The nanobody covers a mostly helical face of a ribosomal subunit interface protein from Sneathia, along with nearby loops and the edge of a sheet. The sequence used may be a single domain of that protein.

Target: MNVIVSGQHLKLTDALREYAIMKCKKVLKYCNNITEVKVMLSVEKTKSEGAVHHASATIYVAGKTINVECKDKSLYSAIDAMLDIMVRQVTKYKEIKNKK

Starting nanobody: QVQLQESGGGLVQAGGSLRLSCAASGNTSGIEMMGWYRQAPGKERELVAGILDNGNTAYADSVKGRFTISRDNAKNTVYLQMNSLKPEDTAVYYCAVGAPTDDDGYDLEDYWGQGTQVTVSS

This is the structural model for those sequences.
Amino acid sequence: MNVIVSGQHLKLTDALREYAIMKCKKVLKYCNNITEVKVMLSVEKTKSEGAVHHASATIYVAGKTINVECKDKSLYSAIDAMLDIMVRQVTKYKEIKNKK
Amino acid sequence: QVQLQESGGGLVQAGGSLRLSCAASGNTSGIEMMGWYRQAPGKERELVAGILDNGNTAYADSVKGRFTISRDNAKNTVYLQMNSLKPEDTAVYYCAVGAPTDDDGYDLEDYWGQGTQVTVSS
């Protein structure tokens, strides 16, 4: 499984990249036929809440894609929340596939 | 600016234990993530374990169940208890933190320790 991490409108530091990679690799425990995960991290300044940190992923499974996105008060917390969503979505995908 | 002071590395026999410590000083407000990374010769640096200020942890699969990360927020110090050490754990271990930059207010900057050698003999 290959994990690619990109940043939009932010400096993608080495520590942040490696944190995202390690978290995303955990998803393989829940679906072993995932081939690639592409992660996009970004930050948007808002007038009402300051910086809003966005994490999104595209999960490639057996020629299909699963897309997730979330936002949080920091990039590290957004990555954690993204992993939780990823796990739920790949588990749901496997349950639907197994019923057929 | 954040300064990191690492300690606790060394030479140990397989099956042994070591405890790494890393104290952060300077402008430590806003440090959310503290972590331990390692780099073996000829390999890329990898995250070993990380801990957020809310207590959430992350572990590489190769160390889960053997290593424990913890932090003392009052001292801005992160610890890595390494048990059941194996020769493949041999690497330079780096402490790292992410902290907001003074100039931008939007970006994080990494601060890294000097690295401490851990050598596990068979």

Numbering runs sequentially along each chain, without an antibody scheme. Every structure and outcome here is a model's prediction of the interface, and none is measured in a lab.

In the starting design, binder M33 and L52 lie against target Y19 and Y76. Framework residues Y37, R45, L47 and W112 follow the target helix from D14 to M22, and binder D61 pairs with target K26 and K29. In CDR3, D110 meets target T13 to A15, and Y106 rests on target K45. Each mutant is made from the baseline, the best design so far, and compared with it.

S29F, in CDR1, ranks about level with the baseline. Neither serine nor phenylalanine keeps a steady contact with the target, so the ring apparently has nothing to rest on. The baseline is unchanged.

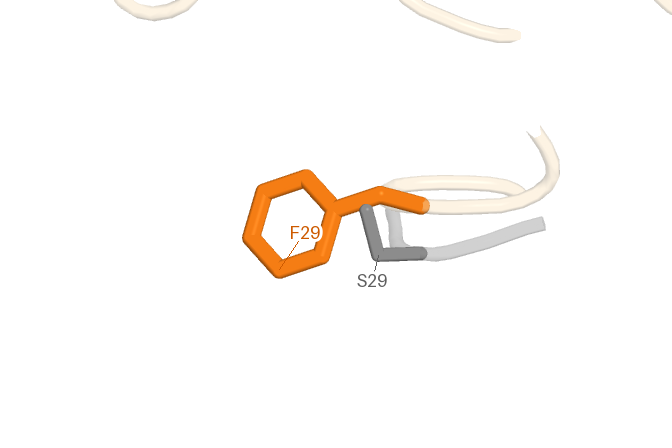
Close-up of S29F, with the old side chain gray and the new one orange; target residues, blue in these close-ups, are too distant to be drawn here. Only one of the repeated predictions is pictured each time, with dashes for its possible hydrogen bonds; the discussion ignores those that don't recur across predictions.

L52E, in CDR2, is far inferior by the score. The leucine sits against target Y19 and Y76, whereas with glutamate the model cannot settle on a binding pose. A carboxylate is costly to bury against aromatic rings, and target D80 is nearby, so the charge is a likely cause. L52 stays.

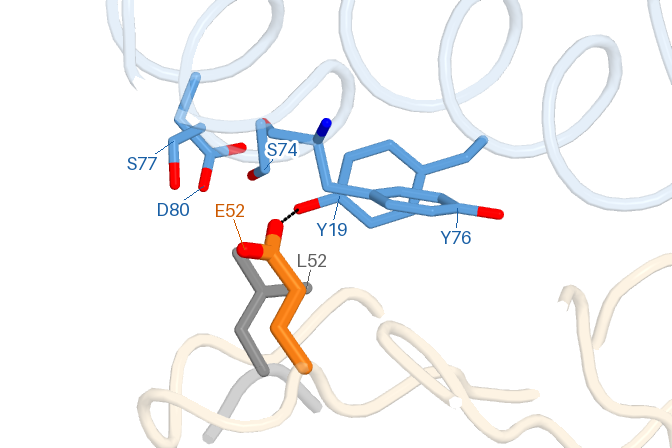
L52E with target Y19, S74, Y76, S77 and D80.

The mutant combining E32F, Y59N and Y106E ranks higher. In CDR1, F32 gives up the glutamate's hydrogen bond to target S74 and lies against S74 and Y76. In CDR2, position 59 keeps its hydrogen bond to target K26, which comes from the binder's backbone. In CDR3, E106 touches target V43 as well as K45, placing an acid beside a lysine. Elsewhere, binder R45 gains a salt bridge to target E18 and L52 reaches target S77, while binder N56 loses its hydrogen bond to target D80. The gain cannot be assigned to any one mutation, and all three enter the baseline.

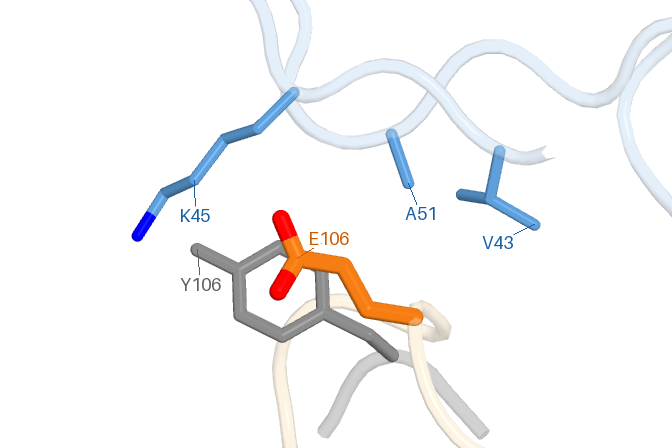
Y106E with target V43, K45 and A51.

With M33Q, L52Y and A58I together, the design is expected to be a much weaker binder. Q33 still touches target Y76, Y52 keeps target Y19 and Y76 but loses S77, and I58 extends from target Y19 to M22. The pose shifts: binder D53 and N54 find hydrogen bonds around target S74 and Y76, while framework Y37 comes away from target A15. Extra bulk in CDR2 may push the nanobody out of place, though the mutations are not separated. None is kept.

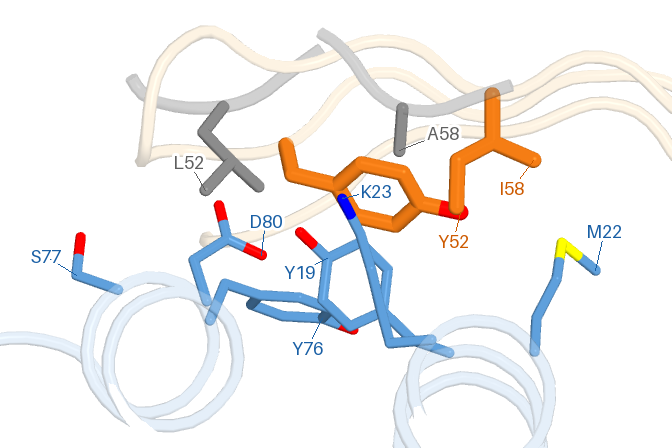
L52Y and A58I with target Y19, M22, K23, Y76, S77 and D80.

G105T, in CDR3, ranks lower. The glycine's backbone hydrogen-bonds to target H53 in the sheet, while threonine makes no lasting contact. Glycine can adopt backbone angles that a branched residue disfavors, and the loop may need that freedom to reach H53. G105 is retained.

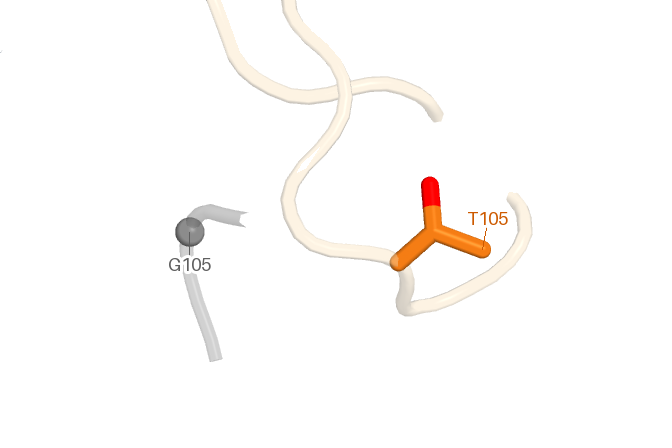
G105T with the old binder laid onto the new pose and no target residue near enough to draw.

A58Y falls far below the baseline by the score. The CDR2 alanine touches target Y19, and with tyrosine no reliable pose emerges. There is probably too little room against the target helix for a large ring, and the mutation is dropped.

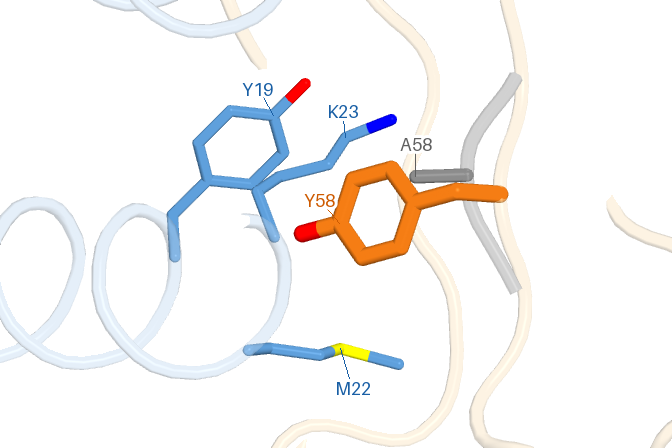
A58Y with target Y19, M22 and K23.

L52E, now made on the baseline carrying F32, N59 and E106, again ranks far lower. The leucine here contacts target Y19, Y76 and S77, and glutamate once more leaves the pose undetermined. The same result in two backgrounds supports the inference that this patch suits a nonpolar side chain. The leucine remains.

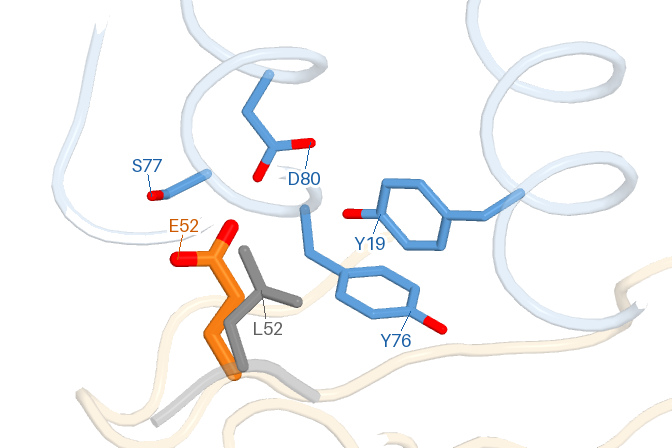
L52E, with the mutant laid onto the earlier design's pose, beside target Y19, Y76, S77 and D80.

For D110E, in CDR3, the prediction is a much weaker binder. The aspartate rests on target T13 and A15 and hydrogen-bonds to the backbone of D14 and A15, where the helix begins. Exposed backbone NH groups at the start of a helix are natural partners for a carboxylate. Glutamate keeps these bonds and adds others to target T13 and the L16 backbone, but binder R45 loses its salt bridge to target E18. The contacts hardly explain so large a drop; perhaps the longer side chain alters the spacing between the proteins. D110 stays.

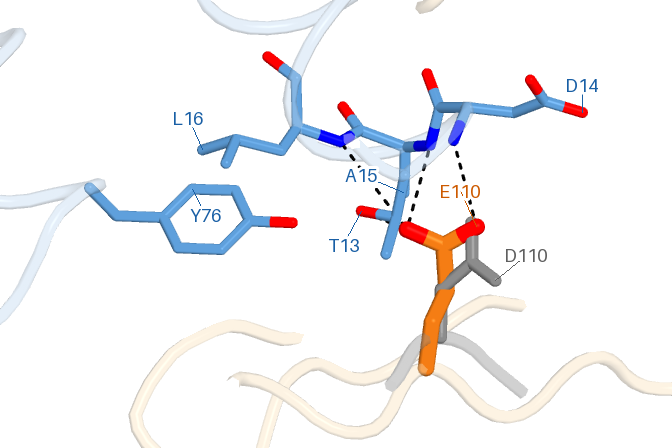
D110E with target T13, D14, A15, L16 and Y76.

A58F is far inferior by the score. The ring spreads over target Y19, M22 and K23, where alanine touches only Y19. Meanwhile binder L52 loses target S77, and W112 loses target D14. As with tyrosine, the likely problem is size, with the ring making local contacts at the expense of the wider fit. It is not carried forward.

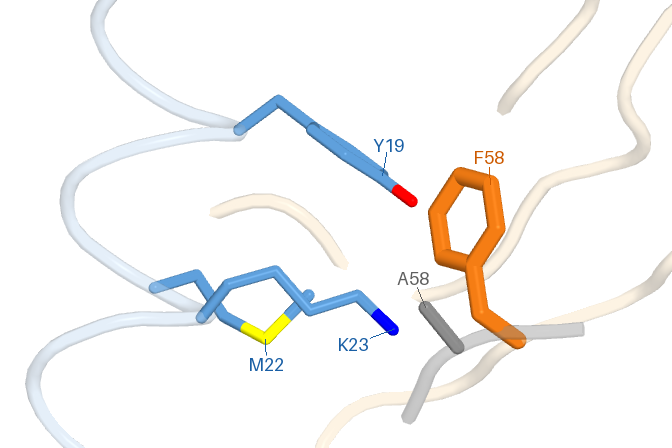
A58F with target Y19, M22 and K23.

F32Q is expected to give a stronger binder. Glutamine stays against target S74 and gives up the phenylalanine's contact with Y76. Elsewhere, binder E106 forms a salt bridge with target K45, A58 touches target K23, and D110 hydrogen-bonds to target T13. A neutral polar side chain may suit this loop edge and let the rest of the interface settle, since the new contacts all arise at other positions. Q32 joins the baseline.

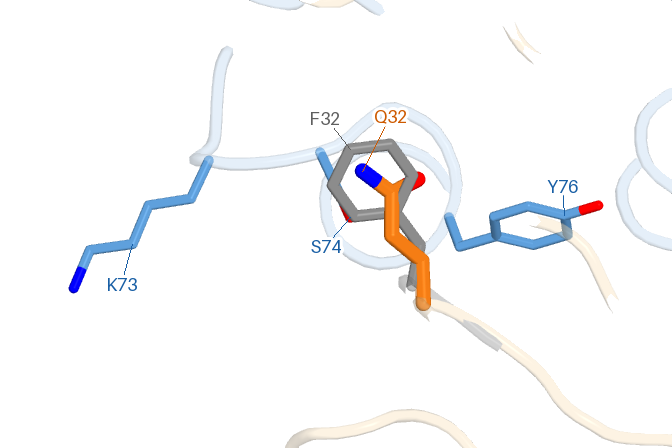
F32Q with target K73, S74 and Y76.

N59Y, which restores the starting residue, leaves the ranking essentially unchanged. Both residues hydrogen-bond to target K26 through their backbone, which plausibly explains why the side chain matters little. The baseline keeps N59.

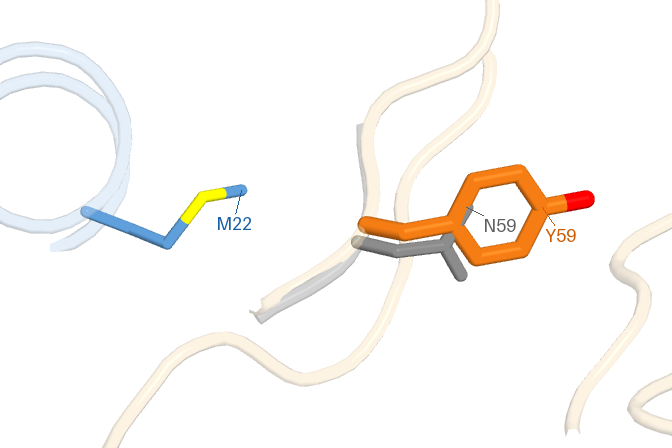
N59Y with target M22.

A58E, G98I and D110V together rank far lower. E58 forms salt bridges with target K23 and K26, and in CDR3, I98 presses on target Y76, which the glycine only grazes. V110 still touches target T13 and A15 but cannot make the aspartate's hydrogen bonds to the start of the helix. That loss is a plausible cause, as is the larger residue at 58, and the mutant cannot distinguish them. The new salt bridges do not rescue it, and all three mutations are discarded.

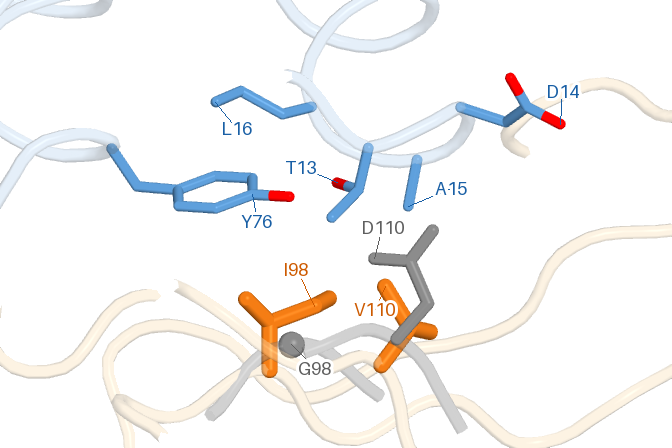
D110V and G98I with target T13, D14, A15, L16 and Y76.

The combination of M33W, L52I and D104E is much inferior by the score. W33 and I52 both keep target Y19 and Y76, with I52 touching D80 in place of S77. In CDR3, D104 has a salt bridge to target K45, but E104 scarcely reaches that lysine. Framework Y37 also loses target A15, and L47 loses target Y19. Reshaping the hydrophobic center may lift the framework off the helix, although the lost salt bridge could matter too. The baseline stands.

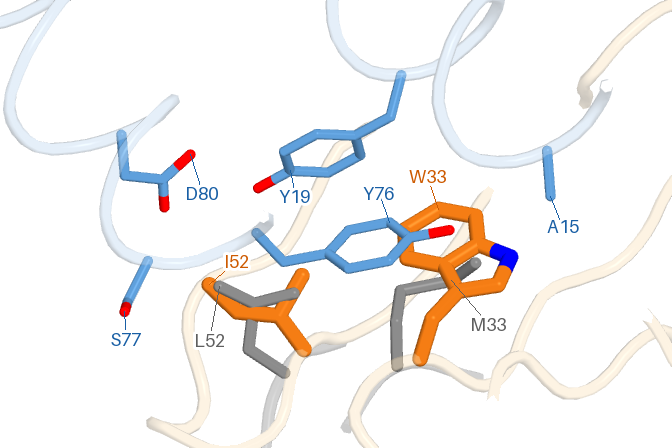
L52I and M33W with target A15, Y19, Y76, S77 and D80.

A58S ranks higher than the baseline. Serine keeps the alanine's contact with target K23 and adds a hydrogen bond to it. The hydroxyl appears to offer the lysine a partner while staying small enough for a site that rejects aromatic rings. Binder D110 loses its hydrogen bond to target T13, a contact that comes and goes without tracking the outcomes. S58 is carried forward.

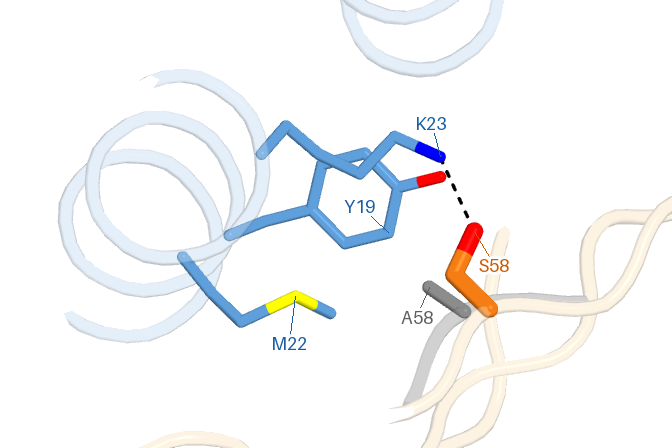
A58S with target Y19, M22 and K23.

D110R is predicted to be a far weaker binder. The aspartate is bonded to the backbone of target D14 and A15, and with arginine the model finds no dependable pose. D110 does sit close to the like charge of target D14, but reversing its charge brings no benefit. Together with the glutamate result, this suggests that the site needs a short hydrogen-bond acceptor. The aspartate is kept.

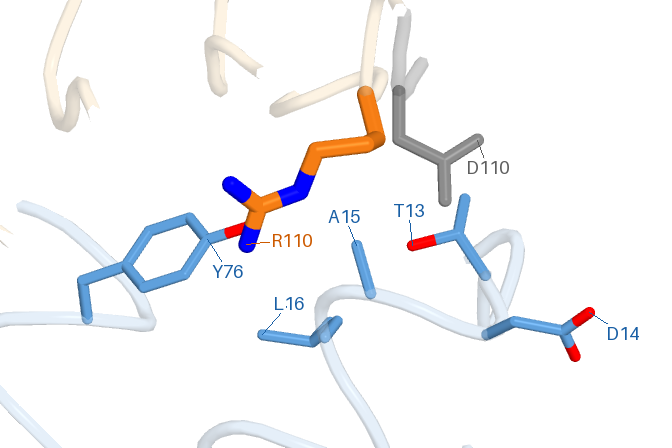
D110R with target T13, D14, A15, L16 and Y76.

The mutant with N59Y, G98Q and E106L ranks far below the baseline. Y59 keeps the backbone bond to target K26. Q98 hydrogen-bonds to target T13 and Y76 and touches A15 and L16, while L106 rests on target V43 and K45 without the glutamate's salt bridge. Binder Q32, L52 and W112 lose contact with target S74, S77 and D14, respectively. Since N59Y alone made little difference earlier, crowding at 98 or the lost charge at 106 is the likelier explanation. None of these mutations is retained.

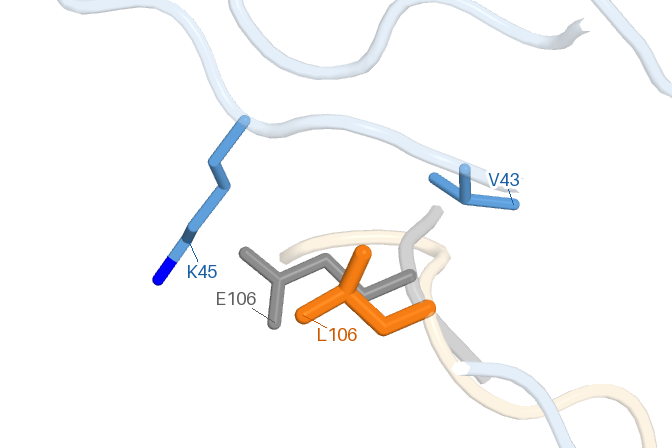
E106L with target V43 and K45.

By the score, E109Y in CDR3 is far inferior. The glutamate forms a salt bridge with target K11, whereas tyrosine only brushes target T13. Binder R45 also loses its salt bridges to target D14 and E18, and M33 comes off target Y19. The pairing with K11 may therefore help hold this whole side of the interface in position. E109 stays.

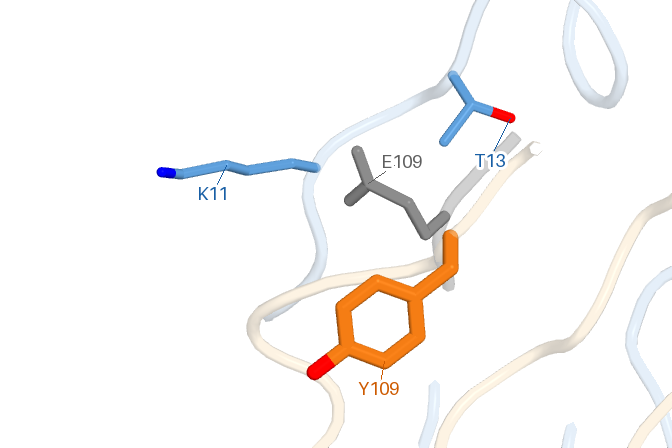
E109Y with target K11 and T13.

Q32Y, N56K and E106Y together are expected to make a weaker binder. Y32 adds target Y76 to the contact with S74. In CDR2, K56 remains at the fringe of target D80, like the asparagine, and forms no salt bridge. Y106 covers target V43, K45 and A51 but gives up the charge pairing with K45, and binder R45 loses its bridge to target E18. The drop fits the earlier preference for glutamine over a ring at 32, though any of the three could contribute. The baseline is unchanged.

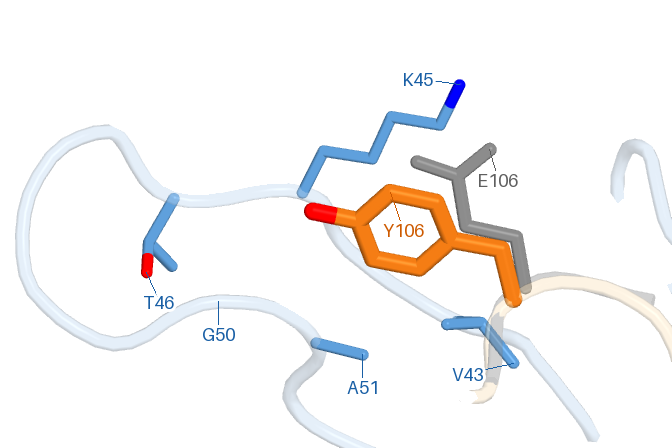
E106Y with target V43, K45, T46, G50 and A51.

The best design overall is the A58S mutant, which differs from the start by E32Q, A58S, Y59N and Y106E. It ranks far higher than the starting nanobody, and its interface is predicted with confidence.

Final nanobody: QVQLQESGGGLVQAGGSLRLSCAASGNTSGIQMMGWYRQAPGKERELVAGILDNGNTSNADSVKGRFTISRDNAKNTVYLQMNSLKPEDTAVYYCAVGAPTDDDGEDLEDYWGQGTQVTVSS

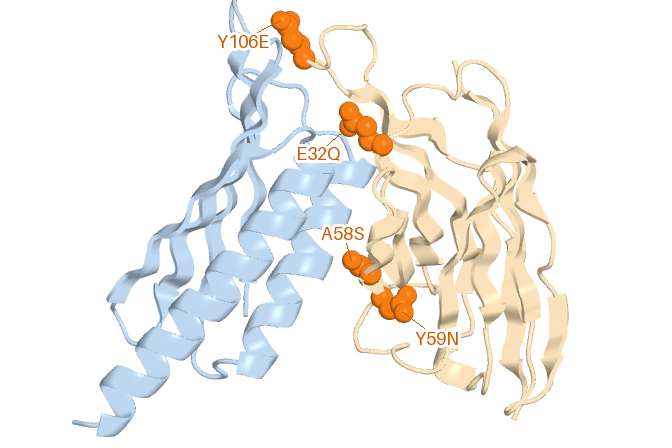
The whole final complex, with the target pale blue, the binder pale orange and the side chains that differ from the start as orange spheres.

Against this target, the predictions favor a closely fitting nonpolar center surrounded by well-placed polar groups. Binder M33 and L52 cover target Y19 and Y76, while framework Y37, L47 and W112 lie along the helix and L108 meets target L16 and L75. Around them, binder R45 pairs with target D14 and E18, D61 with target K26 and K29, D104 and E106 with target K45, and E109 with target K11. Of these charged partners, only E109 is tested alone, and the case for the rest comes from contacts and combined mutants.

The predictions also favor aspartate at binder position 110 to meet the start of the helix, glycine at 105 for the backbone bond to target H53, a small serine at 58 facing target K23, and glutamine over phenylalanine at 32 beside target S74. Positions 29 and 59 tolerate the substitutions tried. What the predictions disfavor is an acid at 52, a ring at 58, a longer or positive side chain at 110, and tyrosine in place of the acid at 109. Enlarging G98 also looks risky, though it is only tried alongside other mutations. Added contacts at one residue often come with a lower rank, so each mutation is best judged by how the whole predicted interface responds.